The target was N(6)-L-threonylcarbamoyladenine synthase from Bacillota.

Target sequence: MARYLGIDTSNYTTSVALYNSASGEVWQRKQLLPVKDGALGLRQSDAVFSHVKQLGALIESLFQEHGGAPDGIGVSVRPRDAEGSYMPCFLVGETAARCVAAVCGVPLSCVSHQAGHIAAALYSTGRLDLIGQRFAAFHLSGGTTECVIVQPRTGNPLTVNLFAQSLDLKAGQAVDRVGGMLGLPFPAGPRLEELARRSKKTFRIKAASKGADCSLSGIENKCRSMLDAGEAPCDVARFCLDSILAALTHMTVSVRNAYGEIPLVYAGGVMSNAMIRTAMETRFGGLFAQPQFSADNAAGTAVLARVMQEDSV

Starting minibinder sequence: QDIFEIINEAQEILEERVERLIDKYFGDDDDFDSLDEDTRRKFFFELIFEFEKDIEFVIEAVAER

Modelled complex:
């Protein structure tokens, strides 16, 4: 068996992927859900309907280009593995996956969106061998700032437990808000990094923390205060990035204290910042997901289908 | 690729059924999260039921080939 179809119909993106386990190749098709002019989000009913309209063409497009029926299927059916975790949009992907499995006579594996996301990150690092081992996974974005411990349990090769999170502002939000106060275009990450590289300062920052958790809301306030006091924009940008780095460092040290030298996987749009990535790599090592596998995708559900279905042989 | 023709037909049928169900439950400003809990559960259950009928359509179409 070599070809695995993945499906993910999460809140903002219709995603399909085809994983060839022999070659290691992944081919993806994604389509953002349409959002009404000026709206900040989608109604869940609109998400369900848009996924229904979009999914079939994406699946057909994959198989027209890459041929053949799948040997197995994976689909995200819930946001997280926690009991009671559900959203109606995942029913669309699950239904399509069940239809394809019935038509093709192939196995189907149902996973969480979160597990799929972690598996895609591992795929992009070349370290699928970590599935079935204990590791820490970090996700830093506008929507999520957390560290989870991933390890196998009976029946689940990627059991996920929250270890630490931001208690307030997310790292990507901090980047964009500070960028906005400095007049940078949205999304601010690349420009904020470019600006911060001009600074000759390095800030020594103690992360605002409670246990392993962190608080990032003070970054925006301090950056505003620095700017009002006449600090150079490049120093304000550097302070923002150094503050995020301090929080990430605190979380990573907390993992080392609790679990020792387990592998570290970093993902999310904030981790595309080369200053942050290099500092973390230099001090701790670690694996850094490619940006295209940090957004919503179905590659991880395809990978997990192979893992779960080949292990049952 | 008869397989994807069956799946595409099922998806077109499902689109019509889902549209009717959304029209039944939602006005202009309504969303799933704004409905009371009993109405959300009823919508979710009816949605599952429509999806199960769609799967049965596919199974029957495959058996006829």
């Amino acid at each position: 068996m070599a070809r695995y179809l993945g499906i993910d119909t999460s809140n903002y993106t219709t995603s399909v992927a085809l994983y060839n386990s022999a070659s290691g190749e992944v081919w993806q098709r994604k389509q953002l859900l349409p959002v009404k002019d000026g709206a900040l989000g989608l109604r869940q009913s609109d998400a369900v309907f848009s996924h229904v309209k979009q999914l079939g063409a994406l699946i057909e497009s994959l198989f027209q280009e890459h041929g053949g029926a799948p040997d197995g299927i994976g689909v995200s059916v819930r946001p997280r593995d926690a009991e009671g975790s559900y959203m109606p949009c995942f029913l669309v992907g699950e239904t399509a996956a069940r239809c394809v499995a019935a038509v093709c006579g192939v196995p189907l594996s149902c996973v969480s969106h979160q597990a799929g996301h972690i598996a895609a990150a591992l795929y992009s690092t070349g370290r699928l061998d970590l599935i079935g081992q204990r590791f820490a996974a970090f996700h830093l974005s506008g929507g999520t700032t957390e560290c989870v411990i991933v390890q196998p349990r009976t029946g689940n090769p990627l059991t996920v437990n929250l270890f630490a999170q931001s208690l307030d502002l997310k790292a990507g939000q901090a980047v964009d808000r500070v960028g906005g106060m400095l007049g940078l275009p949205f999304p601010a990450g690349p420009r904020l990094e470019e600006l911060a590289r001009r600074s000759k300062k390095t800030f020594r920052i103690k992360a605002a923390s409670k246990g392993a958790d962190c608080s990032l809301s003070g970054i925006e306030n301090k950056c505003r205060s620095m700017l009002d006091a006449g600090e150079a924009p490049c120093d304000v940008a550097r302070f923002c990035l150094d503050s995020i780095l301090a929080a990430l460092t605190h979380m990573t040290v907390s993992v080392r204290n609790a679990y020792g030298e387990i592998p570290l996987v970093y993902a999310g749009g904030v981790m595309s910042n080369a200053m942050i990535r290099t500092a973390m790599e230099t001090r701790f090592g670690g694996l850094f997901a490619q940006p295209q596998f940090s957004a919503d995708n179905a590659a991880g559900t395809a990978v997990l289908a192979r893992v779960m279905q080949e292990d049952s042989v | 690729q008869d397989i994807f023709e069956i799946i595409n037909e099922a998806q077109e049928i499902l689109e019509e059924r889902v549209e009717r169900l959304i029209d039944k439950y939602f006005g202009d400003d309504d969303d799933f999260d704004s409905l009371d809990e009993d109405t959300r559960r009823k919508f979710f259950f009816e949605l599952i039921f429509e999806f199960e009928k769609d799967i049965e359509f596919v199974i029957e179409a495959v058996a006829e080939r």

All structures and outcomes here were predicted by computer, and none has been tested experimentally.

The first variant changed the binder's Glu15 to Trp, Asp31 to Leu and Val62 to Trp, and was predicted to be harmful. Glu15, in helix 1, had rested against the target's Phe49, Val52 and Lys53. Asp31, in the connecting loop, had hydrogen-bonded to the backbone of target Gln44, and Val62, in helix 2, had touched target Val103. The variant could not be placed reliably on the target. Added bulk or the loss of a polar group might have been responsible, and the starting design remained the running best.

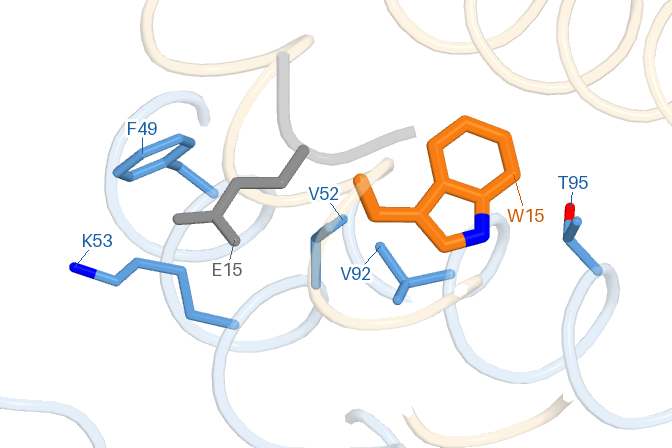
Glu15 to Trp, laid onto the earlier pose near target Phe49, Val52 and Lys53, with the old side chain gray, the new one orange and target residues blue. Only one of the repeated predictions is pictured each time, with dashes for its possible hydrogen bonds; the text counts only contacts that most of the models share.

Changing Ile3 to Lys, Ile7 to Leu and Phe44 to Tyr was predicted to be helpful. In helix 1, Leu7 reached the target's Cys99 and Val103 as well as Val100, while Lys3 kept target Val103 but let go of Cys104. In helix 2, Tyr44 met the same target residues as Phe had: Tyr86, Pro88 and Leu91. The binder's Val18 also gained contact with target Val52. Leucine's broader nonpolar fit was a plausible but unisolated cause, and all three mutations entered the running best.

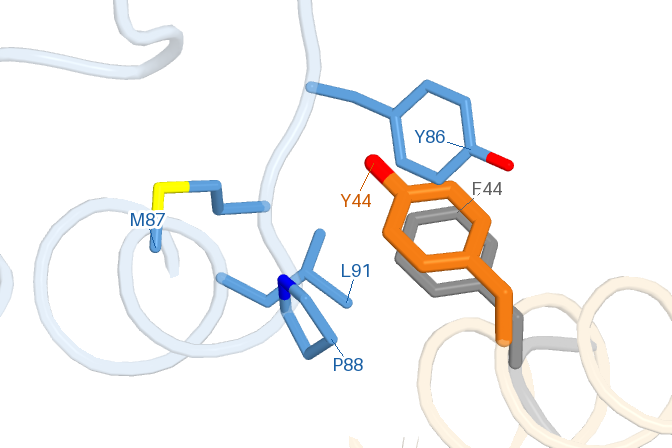
Phe44 to Tyr beside target Tyr86, Met87, Pro88 and Leu91.

Ile22 to Met, in helix 1, was predicted to be harmless but no improvement. The longer, more flexible side chain stayed against the target's Phe49 and exchanged Ser45 for Val48. The trade appeared even, and Ile22 was retained.

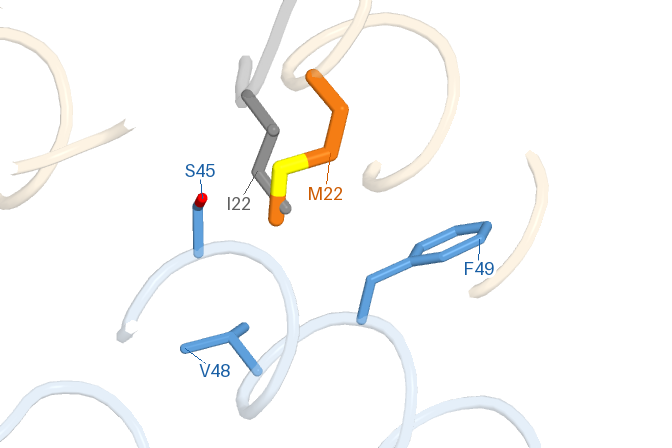
Ile22 to Met near target Ser45, Val48 and Phe49.

A variant pairing Phe4 to Tyr with Ile22 to Val was predicted to be harmful. Phe4 had lain against the target's Glu60, whereas Tyr4 only grazed Phe63. The shorter Val22 lost target Phe49 and scarcely reached Ser45. Helix 1 thus seemed to loosen in two places, and neither mutation was kept.

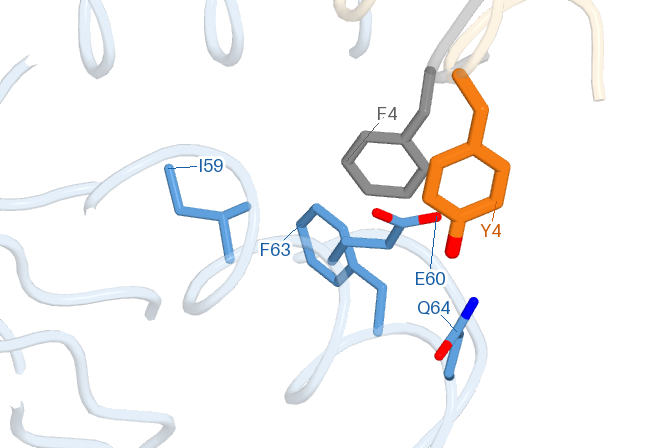
Phe4 to Tyr near target Ile59, Glu60, Phe63 and Gln64.

For Phe32 to Met, in the loop, the predicted effect was helpful. Phe32 had touched the target's Gln44 and Pro88, and methionine kept only Gln44. A flexible chain may have suited the loop better than a ring, although the contacts alone did not account for the gain. Met32 joined the running best.

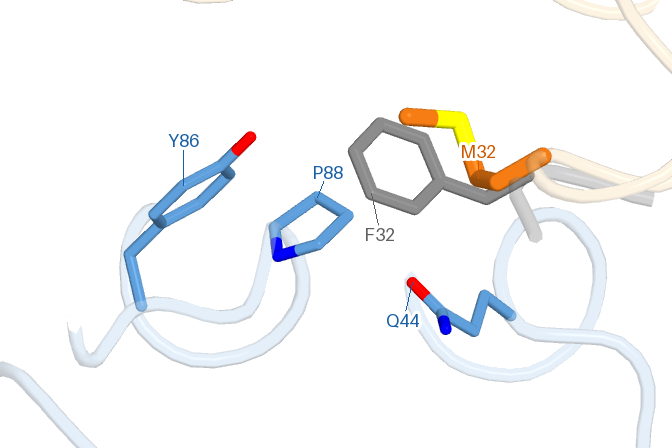
Phe32 to Met near target Gln44, Tyr86 and Pro88.

Glu19 to Trp together with Ile55 to Gln was predicted to be very harmful. Trp19, in helix 1, still met the target's Phe49. Gln55, in helix 2, stayed against target Thr95 and Arg98 and added a hydrogen bond to Thr95. Elsewhere, binder Phe51 gained target Val52, but the binder's Glu15, Ile22 and Asp28 lost their holds on target Lys53, Ser45 and Arg43, respectively. The new hydrogen bond apparently could not offset the wider disturbance, and both mutations were dropped.

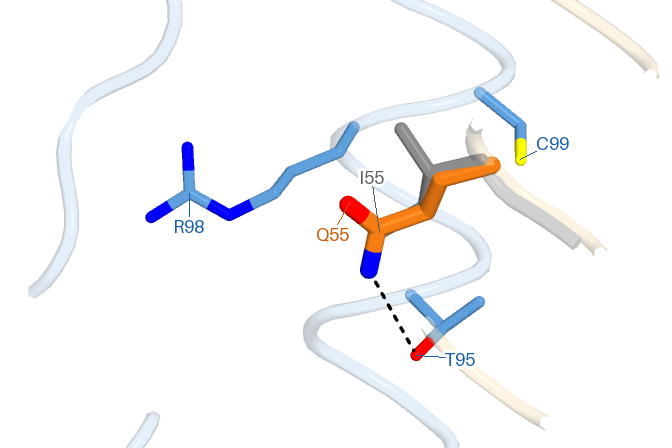
Ile55 to Gln beside target Thr95, Arg98 and Cys99.

The combination of Lys3 to Arg and Phe51 to Tyr was predicted to be very harmful, and it left no dependable model of the complex. Lys3 had touched the target's Val103, and Phe51, in helix 2, had covered target Leu91, Val92 and Thr95. A hydroxyl may have been costly on that largely nonpolar patch, though the arginine could have contributed. The running best stood.

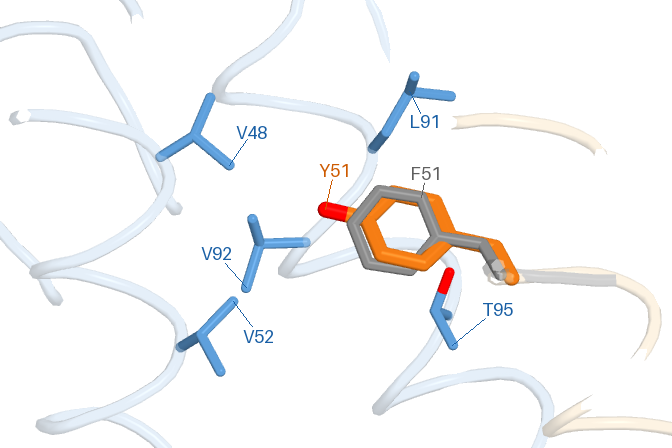
Phe51 to Tyr among target Val48, Val52, Leu91, Val92 and Thr95.

In the loop, Phe26 to Glu was predicted to be harmful. Where the ring had leaned on the target's Ser45, glutamate formed a hydrogen bond to it. However, the binder's Asp28 lost its backbone hydrogen bond to target Arg43, Asp31 lost its bond to the backbone of target Gln44, and Met32 shifted from Gln44 to Ser45. The ring had probably helped hold the loop in position for those bonds, and it was retained.

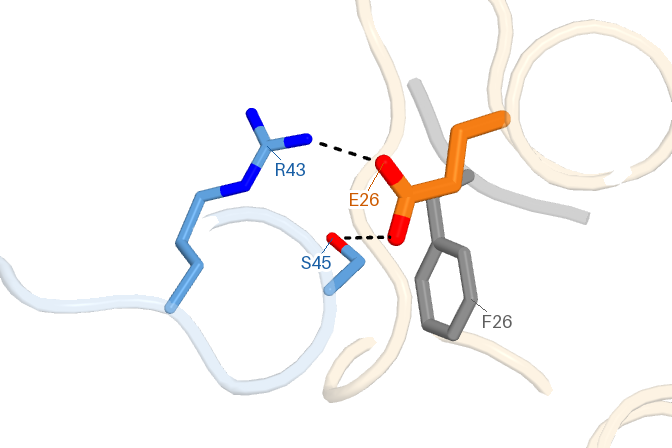
Phe26 to Glu near target Arg43 and Ser45.

Mutating Glu15 to Val and Tyr44 back to Phe was also predicted to be harmful. Val15 kept the target's Phe49 and Val52 but no longer reached Lys53, whose positive charge could have complemented glutamate. Phe44 kept target Tyr86 and Pro88 but lost Leu91. Either loss might have mattered, and the variant was set aside.

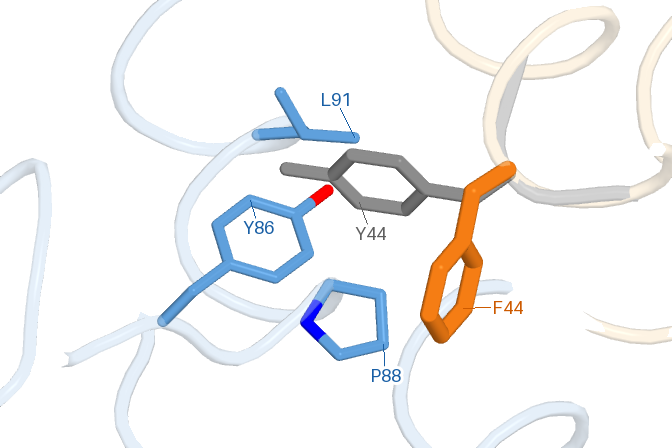
Tyr44 to Phe beside target Tyr86, Pro88 and Leu91.

A very harmful effect was predicted for Tyr44 to Ile with Val62 to Tyr. No trustworthy placement emerged to replace the contacts of Tyr44 with the target's Tyr86, Pro88 and Leu91, or of Val62 with target Val103. Isoleucine lacked a flat ring to lay against proline, while tyrosine may have been too large at position 62, as tryptophan may have been earlier. Neither was adopted.

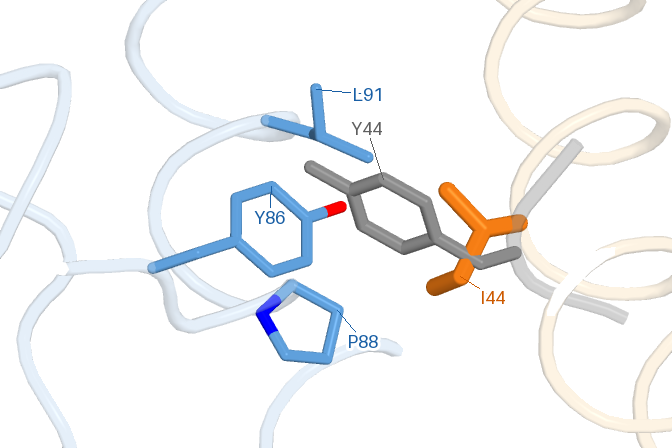
Tyr44 to Ile near target Tyr86, Pro88 and Leu91.

Phe4 to Met and Gln11 to Phe, both in helix 1, were together predicted to be helpful. Met4 preserved the contact with the target's Glu60. Gln11 had hydrogen-bonded to the backbone of target Val52, whereas Phe11 settled against Gly56, Ile59 and Ala96. Glycine and alanine leave room on a helix surface, and filling it with a ring was the likelier source of the gain, though it was not tested alone. This variant became the running best.

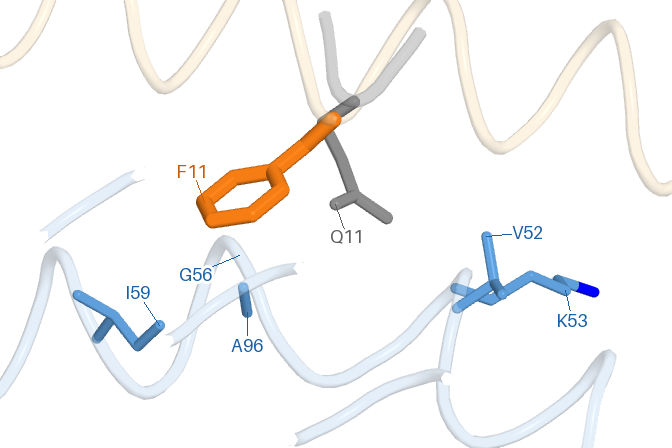
Gln11 to Phe among target Val52, Lys53, Gly56, Ile59 and Ala96.

Introducing Phe51 to Tyr alongside Ile55 to Tyr was predicted to be very harmful. Tyr51 met the same target residues as Phe51, while Tyr55 kept the target's Arg98 but traded Thr95 for Cys99. The binder's Leu14 lost target Val52, and its Ile48 lost target Leu91. This suggested that the larger side chains pushed neighboring residues off the surface, and both were discarded.

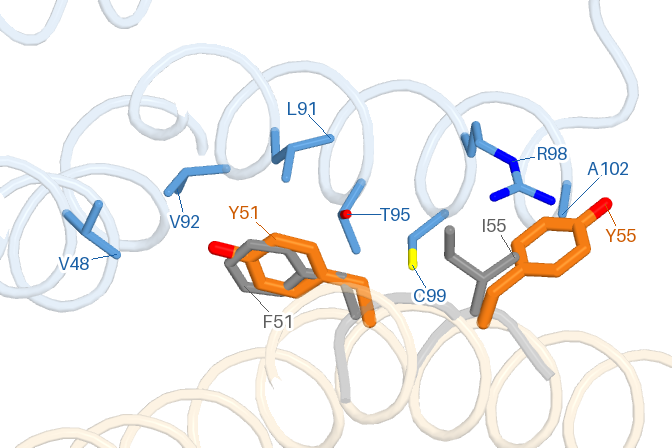
Phe51 to Tyr and Ile55 to Tyr near target Leu91, Val92, Thr95, Arg98 and Cys99.

On its own, Ile55 to Glu was predicted to be harmful. Glutamate touched the target's Arg98 but lost Thr95. The binder's Glu52 also lost its salt bridge to that arginine, and its Leu47 parted from target Val48. Despite the positive charge nearby, position 55 appeared to prefer a compact nonpolar side chain, consistent with the glutamine and tyrosine variants. Ile55 stayed.

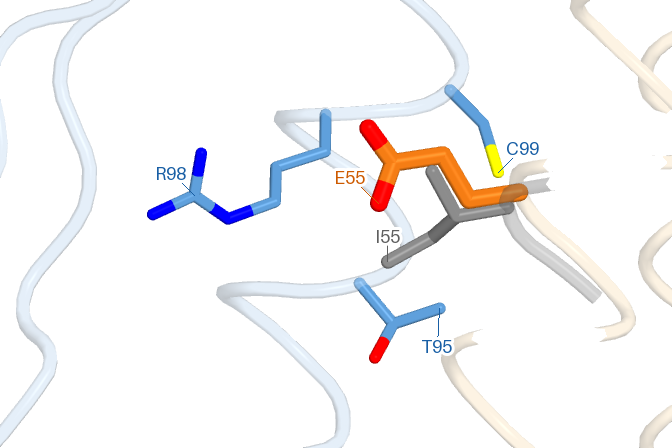
Ile55 to Glu beside target Thr95, Arg98 and Cys99.

Val58 to Phe, in helix 2, was predicted to be very harmful. The ring kept the target's Cys99 and added Val103, but the salt bridge from binder Glu52 to target Arg98 disappeared. The site probably lacked room for a ring unless the helix shifted, and the running best kept valine.

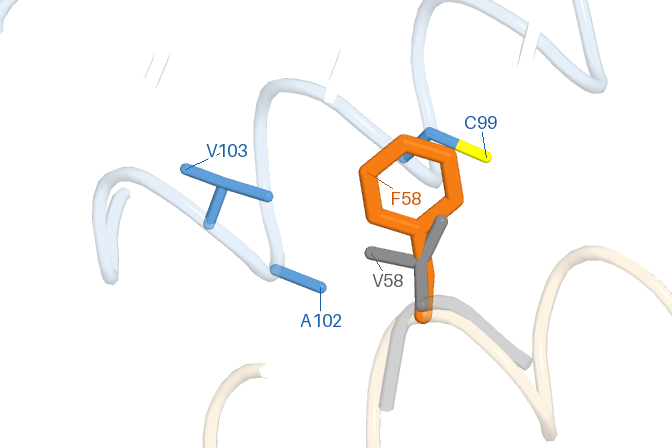
Val58 to Phe near target Cys99, Ala102 and Val103.

Together, Lys3 to Val, Met4 to Asn and Phe51 to Thr were predicted to be very harmful. The original side chains had touched the target's Val103, its Glu60 and the patch around its Leu91, respectively, and the variant had no credible modelled fit. Small, polar threonine may have left that patch poorly covered, but its effect could not be separated from the others. None was carried forward.

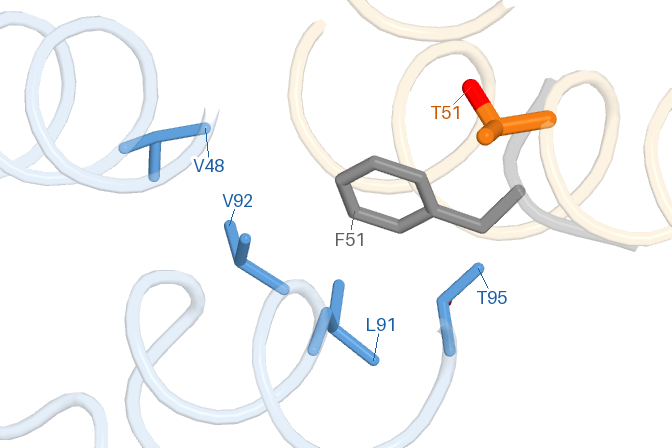
Phe51 to Thr, laid onto the earlier pose near target Val48, Leu91, Val92 and Thr95.

The prediction for Phe51 to Leu with Asp54 to Ala was helpful. Leu51 held the target's Leu91 and Thr95 while giving up Val92, and Ala54, like aspartate before it, only brushed target Cys99. The binder's Leu14 moved from target Val52 to Thr95, and its Asp31 gained contact with target Gln44 and a hydrogen bond to the backbone of Ser45. A smaller nonpolar residue at 51 may have let the binder settle, while alanine removed a charge and generally favors helices. Both mutations were kept.

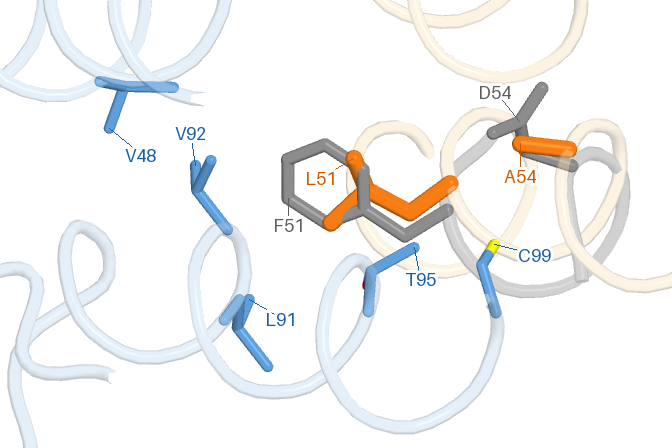
Phe51 to Leu and Asp54 to Ala near target Val48, Leu91, Val92, Thr95 and Cys99.

That variant was the best overall, predicted to be far better than the starting design, with a confidently modelled interface.

Final sequence: QDKMEILNEAFEILEERVERLIDKYFGDDDDMDSLDEDTRRKFYFELIFELEKAIEFVIEAVAER

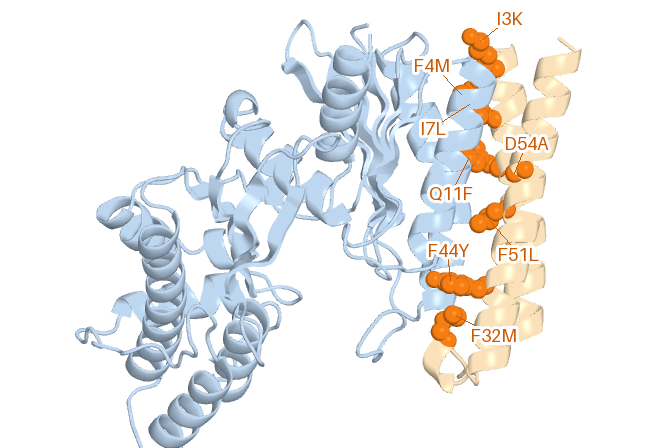
The final complex, with the target pale blue, the binder pale orange and the side chains that differ from the start as orange spheres.

The predictions favored a binder that covered this target's helices with nonpolar side chains of carefully matched size. In helix 1, that meant Leu7 against target Cys99, Val100 and Val103, Phe11 over target Gly56 and Ala96, and Ile or Met at 22. In helix 2, it meant Tyr44 by target Tyr86 and Pro88, Leu51 on Leu91 and Thr95, Ile55 on Thr95 and Arg98, and small valines at 58 and 62 near Val103. Several of these preferences were seen only in combination.

The favored polar contacts were binder Glu15 beside target Lys53, binder Glu52 paired with target Arg98, and the loop's hydrogen bonds to target Arg43, Gln44 and Ser45, with Phe26 and Met32 alongside. The predictions argued against charge at 26 or 55 and a ring at 58, and less directly against rings at 55 or 62 and hydroxyl groups at 51. An added contact was not favored when it came at the cost of contacts elsewhere.